Substitutions in a minibinder against a bacterial glycosyltransferase

The target was a bacterial glycosyltransferase family 2 protein, possibly a single domain of it: MEDLVSIVVPVYNVEKYLKKSIESILNQTYDNLEVLLVDDGSTDSSGEICDSFIKVDSRIRVFHKENGGLSDARNFGIEHMKGQYVSFIDGDDYISKDYVWKLYHSLKNNNSEVSICSFFIG

The starting binder, and first reference, was: QEKKKELVKLLLKAILEAKKEKEDKVISFNPKKPTVSPEKLKKSKKGKLVISGIYMAKKKSKEELKELRKEMEEIIKLLKEEYKKLQ

A model of the two together, with the target as the first chain:
Amino acid sequence: MEDLVSIVVPVYNVEKYLKKSIESILNQTYDNLEVLLVDDGSTDSSGEICDSFIKVDSRIRVFHKENGGLSDARNFGIEHMKGQYVSFIDGDDYISKDYVWKLYHSLKNNNSEVSICSFFIG
Amino acid sequence: QEKKKELVKLLLKAILEAKKEKEDKVISFNPKKPTVSPEKLKKSKKGKLVISGIYMAKKKSKEELKELRKEMEEIIKLLKEEYKKLQ
Repeated sequence: MEDLVSIVVPVYNVEKYLKKSIESILNQTYDNLEVLLVDDGSTDSSGEICDSFIKVDSRIRVFHKENGGLSDARNFGIEHMKGQYVSFIDGDDYISKDYVWKLYHSLKNNNSEVSICSFFIG
Repeated sequence: QEKKKELVKLLLKAILEAKKEKEDKVISFNPKKPTVSPEKLKKSKKGKLVISGIYMAKKKSKEELKELRKEMEEIIKLLKEEYKKLQ
């Protein structure tokens, strides 16, 4: 089993985008993930959407906190992460299928501290 | 601050090479050592180069990781600003 990668998803009032965002993470070719959904006091249905994924995939962990801003939500995820690696994906964004594998593979192969991607989008 | 600017220059250079080659690239590095390791990935489709702002970091102490996150957010901001100037 490869190393555990933590994906921290700060969530605030993104009900229109959140399902697609979460699904893009769960559909990654790299499968040894924990997905930390950190609901930063959403007032729309974002929090309920987060909760609905608990039964969908056992890698999902959901936290609800009082609103403190997305930076605070990301730090909250750091406090609770268990992975040897971490990445941050906003709740209104989504990632291509091999994104985590690419970032992880580069870090491991080069024994580096950080990896970042650039993309061509058509 | 000078180390941050040097790192941004190295990252920008690697990204501009990606633009010339029209290939997605993953760039790995150590923020405290101004060296980068670009890695060629599978061929990408045509289109416009985008700096996604998404990165992966190796776990450190929680306090160090929080600091690294703040540094990375600033580095990514500067990188996007410098790239935009070249458009």

All structures and binding effects described here were predicted by computation, not measured in a laboratory.

Were the binder to take on lysine 48 to phenylalanine and lysine 59 to glutamine, predicted binding would stay about the same. Phe48 kept its strand's backbone hydrogen bond to target Ile121 and added packing there, while loop residue 59 lost hold of target Met81 and Gln84. Gain and loss may have cancelled, and neither substitution was kept.

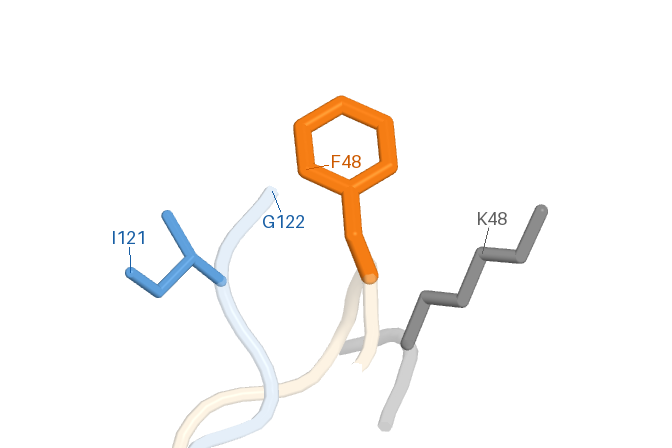
Lysine 48 to phenylalanine near target Ile121 and Gly122, with the old binder overlaid on the new pose, the old side chain gray, the new orange and the target blue. Only one of the repeated predictions is pictured each time, with dashes for its possible hydrogen bonds; the discussion ignores those that don't recur across predictions.

When lysine 19 to glutamate and aspartate 24 to glutamate were introduced, predicted binding improved. Helix residue 19 only grazed target Phe120 in either form. Loop residue 24 kept its salt bridge to target Lys102 but lost contact with Phe119 and Phe120. These contacts did not explain the gain. The mutant became the reference.

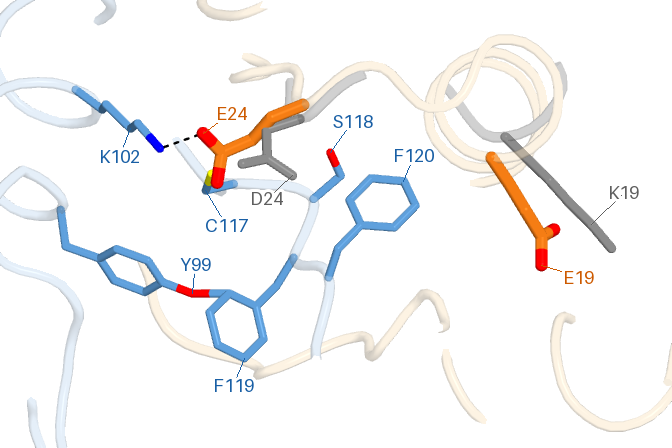
Lysine 19 to glutamate and aspartate 24 to glutamate, with target Lys102, Phe119 and Phe120.

With serine 28 to threonine and methionine 56 to aspartate, the modelled interaction was undermined, and the reference stood. Met56, on a strand, had nestled among target Tyr85, Val100, Leu103, Tyr104 and Leu107. Asp56 lay instead against Tyr85 and Glu113, probably because a charge suited that hydrophobic pocket poorly. Thr28, on another strand, kept a hydrogen bond to target Ser112 but lost one to Asn110.

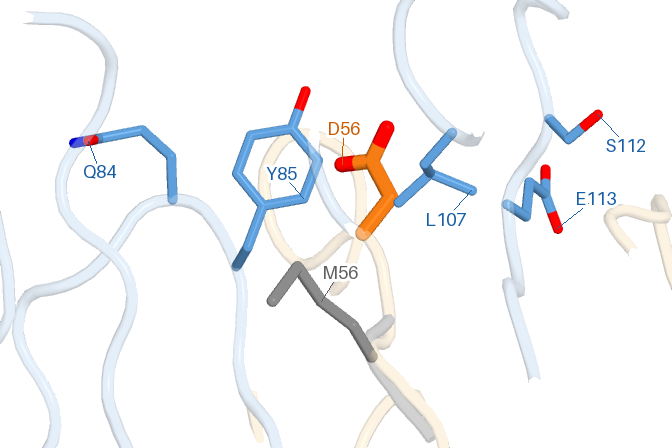
Methionine 56 to aspartate near target Tyr85, Leu107 and Glu113, with the old binder overlaid.

Were the reference to acquire serine 37 to threonine and serine 52 to lysine, the predicted result would be better binding. Residue 37 remained on the fringe of target Asn110. Loop residue 52 still packed against target Phe119, but lysine also reached Asp93 for a salt bridge and hydrogen bonded to the Tyr94 backbone. These links were the likelier source of the gain, and both substitutions entered the reference.

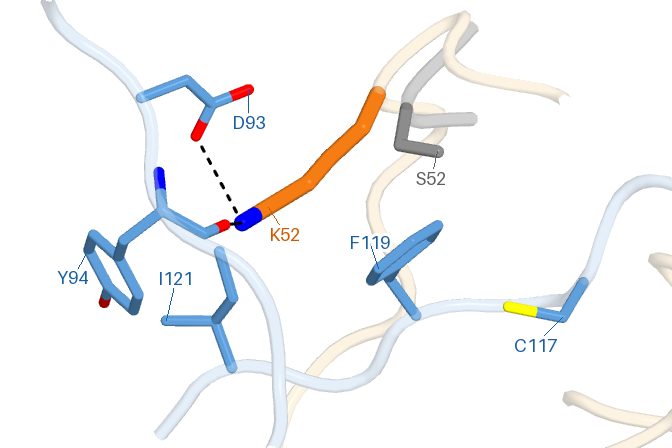
Serine 52 to lysine with target Asp93, Tyr94 and Phe119.

When lysine 25 to tyrosine and methionine 56 to serine were introduced, predicted binding fell sharply. Tyr25 retained strand pairing with target Ser118 but lost a second hydrogen bond. Ser56, presumably too small and polar for the pocket, moved toward target Glu113. Both were discarded.

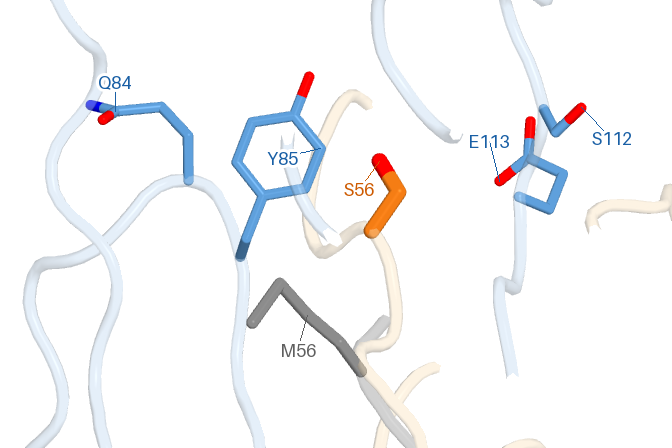
Methionine 56 to serine near target Tyr85 and Glu113, with the old binder overlaid.

Owing to serine 28 to alanine and alanine 57 to leucine, the computed interaction weakened. Lacking a hydroxyl, Ala28 gave up hydrogen bonds to target Asn110 and Ser112. Strand residue Leu57 gained packing on target Val86 and Val114, but binder Tyr55 and Leu68 lost Val114, which suggested crowding. The reference stood.

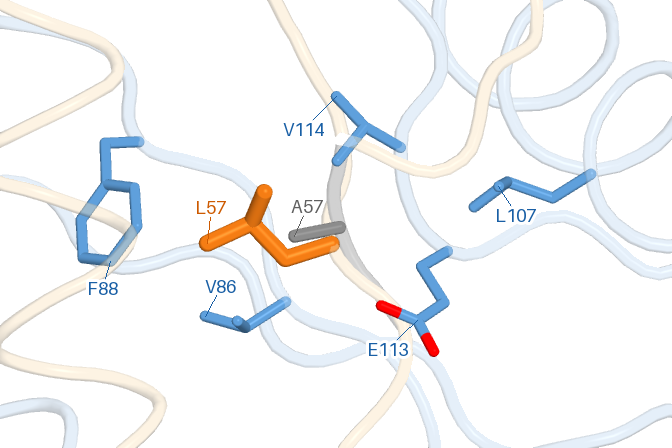
Alanine 57 to leucine with target Val86 and Val114.

Were the binder given phenylalanine 29 to glutamate and lysine 48 to serine, a large loss of binding would be expected. Phe29 had paired its backbone with target Glu113 and Val114 and packed on Val114 and Ile116. Glu29 held none of these, plausibly because its charge suited neither the nonpolar patch nor the nearby acid. Ser48 lost its backbone bond to target Ile121, and the binder shifted. The mutant was dropped.

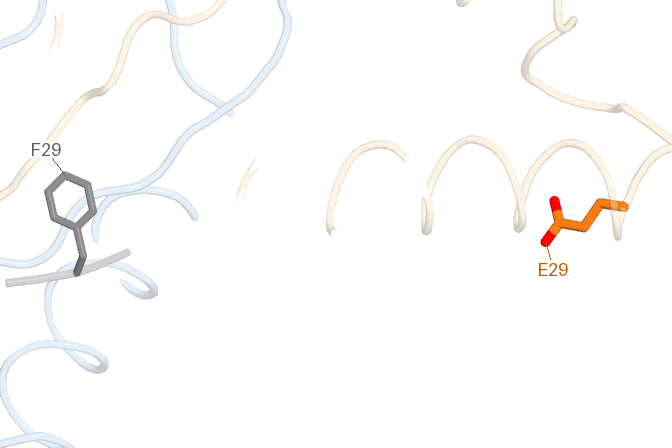
Phenylalanine 29 to glutamate, with the old binder overlaid and no target residue near enough to draw.

When lysine 13 to glutamate accompanied methionine 56 to serine, predicted binding declined, and neither was kept. Helix residue 13 had no stable target contact before or after. Ser56 again left the pocket and exchanged its backbone partner, target Ser115, for Glu113, pointing to a slipped strand as the probable cause.

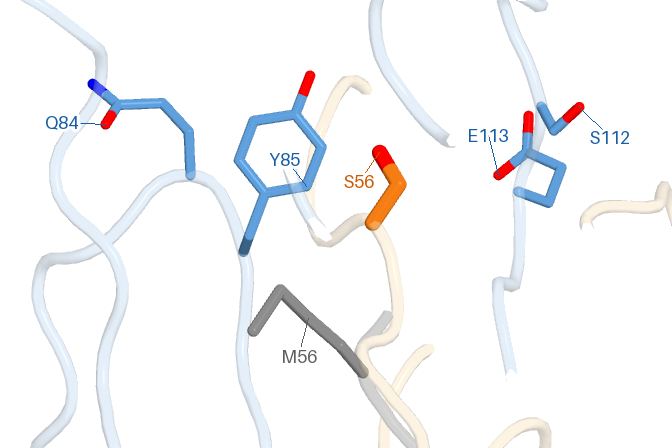
Methionine 56 to serine beside target Tyr85, Ser112 and Glu113, with the old binder overlaid.

With lysine 48 to valine and lysine 52 to tyrosine, the modelled interaction was severely undermined. Val48 preserved the backbone bond to target Ile121. Tyr52 packed against target Phe88, Ile89 and Tyr99 and hydrogen bonded to Asp93, but the salt bridge vanished and the binder shifted. The ring may have found room only by disturbing the fit. The reference stood.

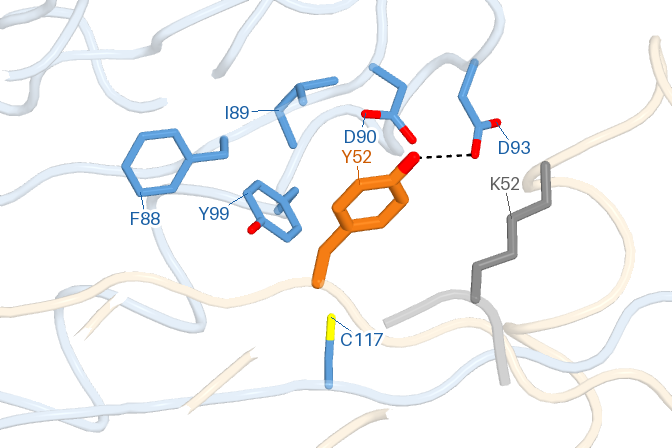
Lysine 52 to tyrosine among target Phe88, Ile89, Asp93 and Tyr99, with the old binder overlaid.

Were the reference to take on alanine 18 to lysine and serine 28 to valine, predicted binding would weaken. Helix residue 18 lost its marginal contact with target Ser118 and Phe120. Val28 traded its hydrogen bonds for packing against target Ser106, Asn110, Ser112 and Ser115, apparently a poor exchange in such polar surroundings. Neither was retained.

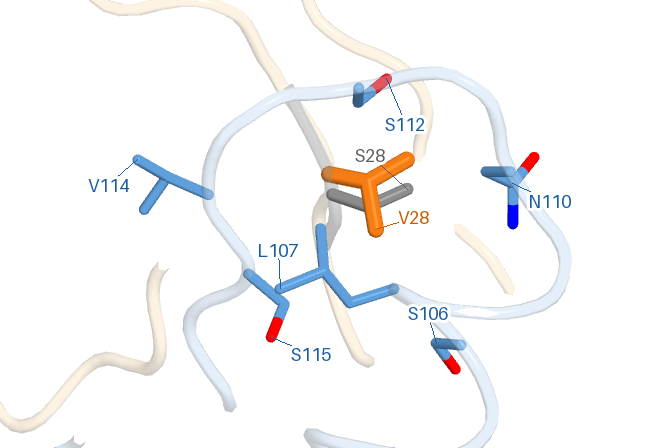
Serine 28 to valine among target Ser106, Asn110, Ser112 and Ser115.

When threonine 37 to histidine and valine 50 to tryptophan were introduced, predicted binding dropped steeply. Both strand residues gained packing, His37 on target Asn110 and Trp50 on Phe119, while binder Ile27 lost target Ile116 and binder Lys45 lost Phe120. The added bulk may have unsettled other contacts. The mutant was set aside.

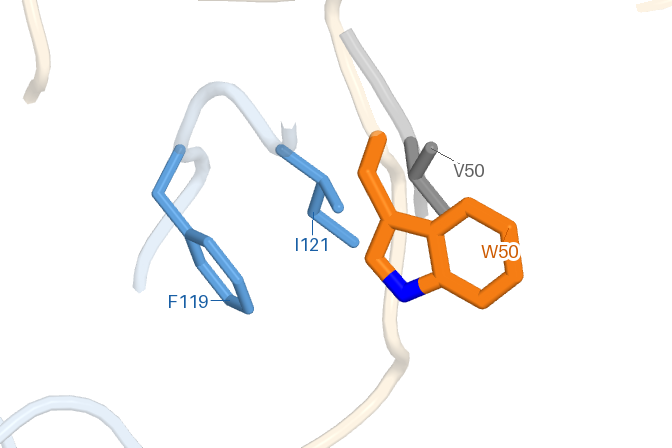
Valine 50 to tryptophan with target Phe119 and Ile121.

Owing to lysine 45 to glutamate and alanine 57 to valine, the computed interaction weakened. Loop residue 45 no longer rested on target Phe120. Val57 kept the backbone bond to target Val86, but its extra bulk brought no new packing. Either could have been responsible, and the reference stood.

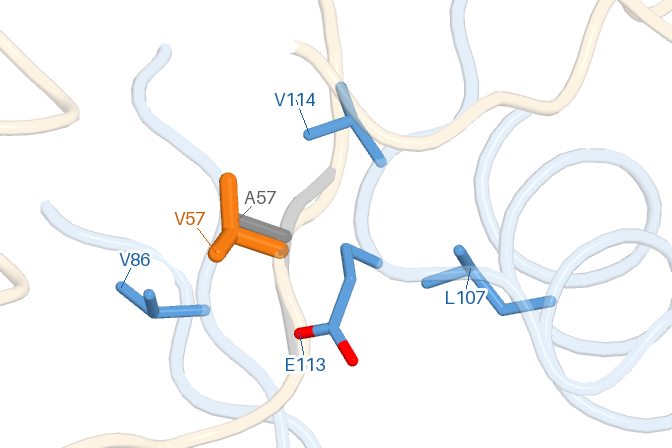
Alanine 57 to valine near target Val86 and Val114.

Were the binder to carry phenylalanine 29 to tyrosine and lysine 48 to phenylalanine, predicted binding would be much weaker. Both kept their backbone bonds, but Tyr29 lost its packing on target Ile116. Because Phe48 had been tolerated in an earlier background, suspicion fell on the added hydroxyl at 29. Neither was kept.

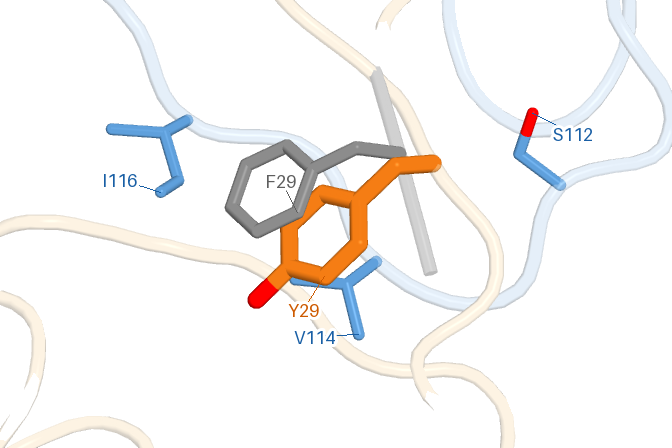
Phenylalanine 29 to tyrosine with target Val114 and Ile116.

When isoleucine 54 to methionine and lysine 58 to serine were introduced, predicted binding held roughly steady. Loop residue 54 remained in hydrophobic company, keeping target Ile89 and Phe119 and exchanging Tyr99 for Ile95. Ser58 lost a hydrogen bond to target Asn111 but preserved strand pairing with Glu113, which perhaps mattered more. The reference was unchanged.

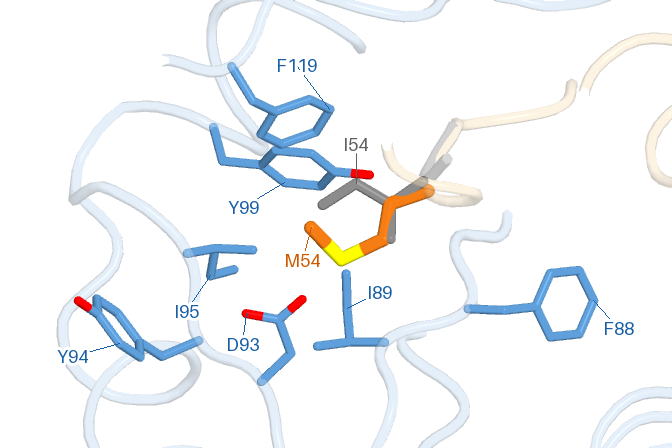
Isoleucine 54 to methionine among target Ile89, Ile95, Tyr99 and Phe119.

With glutamate 39 to glutamine and lysine 60 to arginine, the modelled interaction was greatly weakened. Strand residue 39 lost its hydrogen bond to target Ser106, possibly because an amide is a weaker acceptor than a carboxylate. Loop residue Arg60 maintained the salt bridge to target Glu113. These local changes hardly explained so large a loss. Both were dropped.

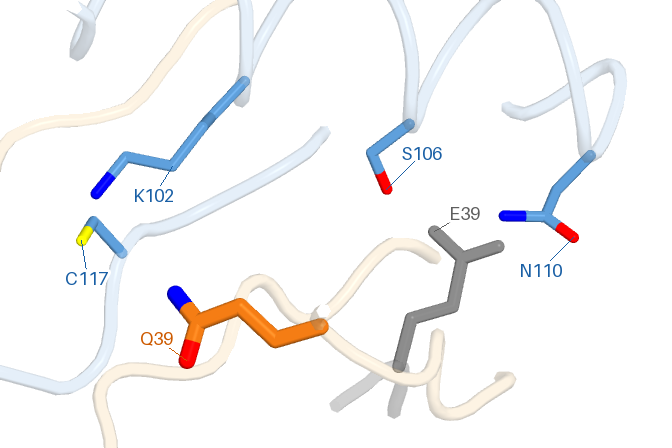
Glutamate 39 to glutamine near target Lys102, Ser106 and Asn110.

Were the reference to acquire valine 26 to serine and glycine 47 to serine, a loss of binding would be expected. Strand residue Val26 had packed against target Lys102, Leu103 and Ser106. Serine offered only a hydrogen bond to Ser106, probably too little to replace that cover. Loop residue 47 remained peripheral, and the reference stood.

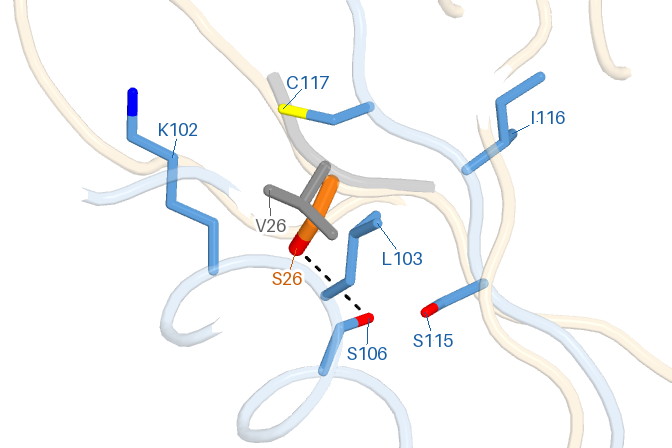
Valine 26 to serine with target Lys102, Leu103 and Ser106.

When lysine 25 to arginine and methionine 56 to tyrosine were introduced, predicted binding fell sharply. Arg25 kept strand pairing with target Ser118 but lost the second hydrogen bond. Tyr56 left the pocket just as aspartate and serine had, suggesting that a large, rigid ring could not replace a flexible nonpolar chain. Neither was retained.

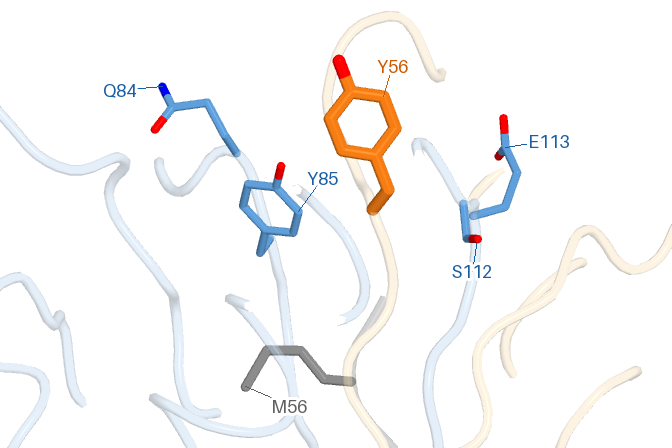
Methionine 56 to tyrosine near target Tyr85 and Glu113, with the old binder overlaid.

Owing to phenylalanine 29 to valine and alanine 57 to proline, the computed interaction was badly undermined. The smaller Val29 no longer reached target Ile116. Pro57, which has no backbone amide hydrogen to donate, lost the strand bond to target Val86. Both probably contributed, and the mutant was discarded.

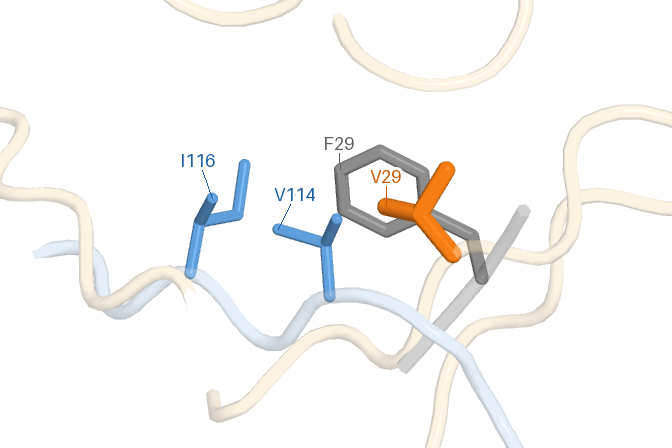
Phenylalanine 29 to valine with target Val114 and Ile116.

The best design combined lysine 19 to glutamate, aspartate 24 to glutamate, serine 37 to threonine and serine 52 to lysine, and was predicted to bind far better than the start: QEKKKELVKLLLKAILEAEKEKEEKVISFNPKKPTVTPEKLKKSKKGKLVIKGIYMAKKKSKEELKELRKEMEEIIKLLKEEYKKLQ

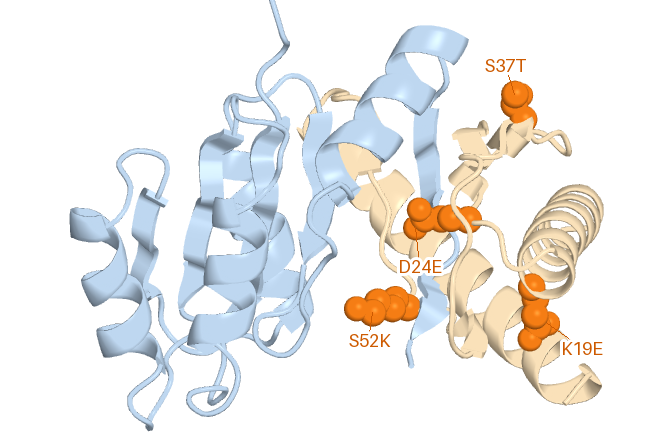
The final complex, with the target pale blue, the binder pale orange and the substituted side chains as orange spheres.

Substitutions always came in pairs, so the roles of single positions remained inferences. The predictions favored a binder that paired its strands with the target's through residues 25 to 29, 48 to 50 and 56 to 58. Onto that frame they placed a flexible, nonpolar methionine at 56 in the pocket by target Leu103, phenylalanine at 29 across target Val114 and Ile116, valine at 26 and a small alanine at 57. Favored polar contacts joined binder Ser28 to target Asn110 and Ser112, binder Lys52 to target Asp93, binder Glu24 to target Lys102 and binder Glu39 to target Ser106.

Positions 54 and 58 appeared more forgiving. The predictions argued against polar or aromatic replacements at 56, loss of the plain phenyl ring at 29, nonpolar or branched residues at 28, large rings at 50 and 52, and added bulk or proline at 57.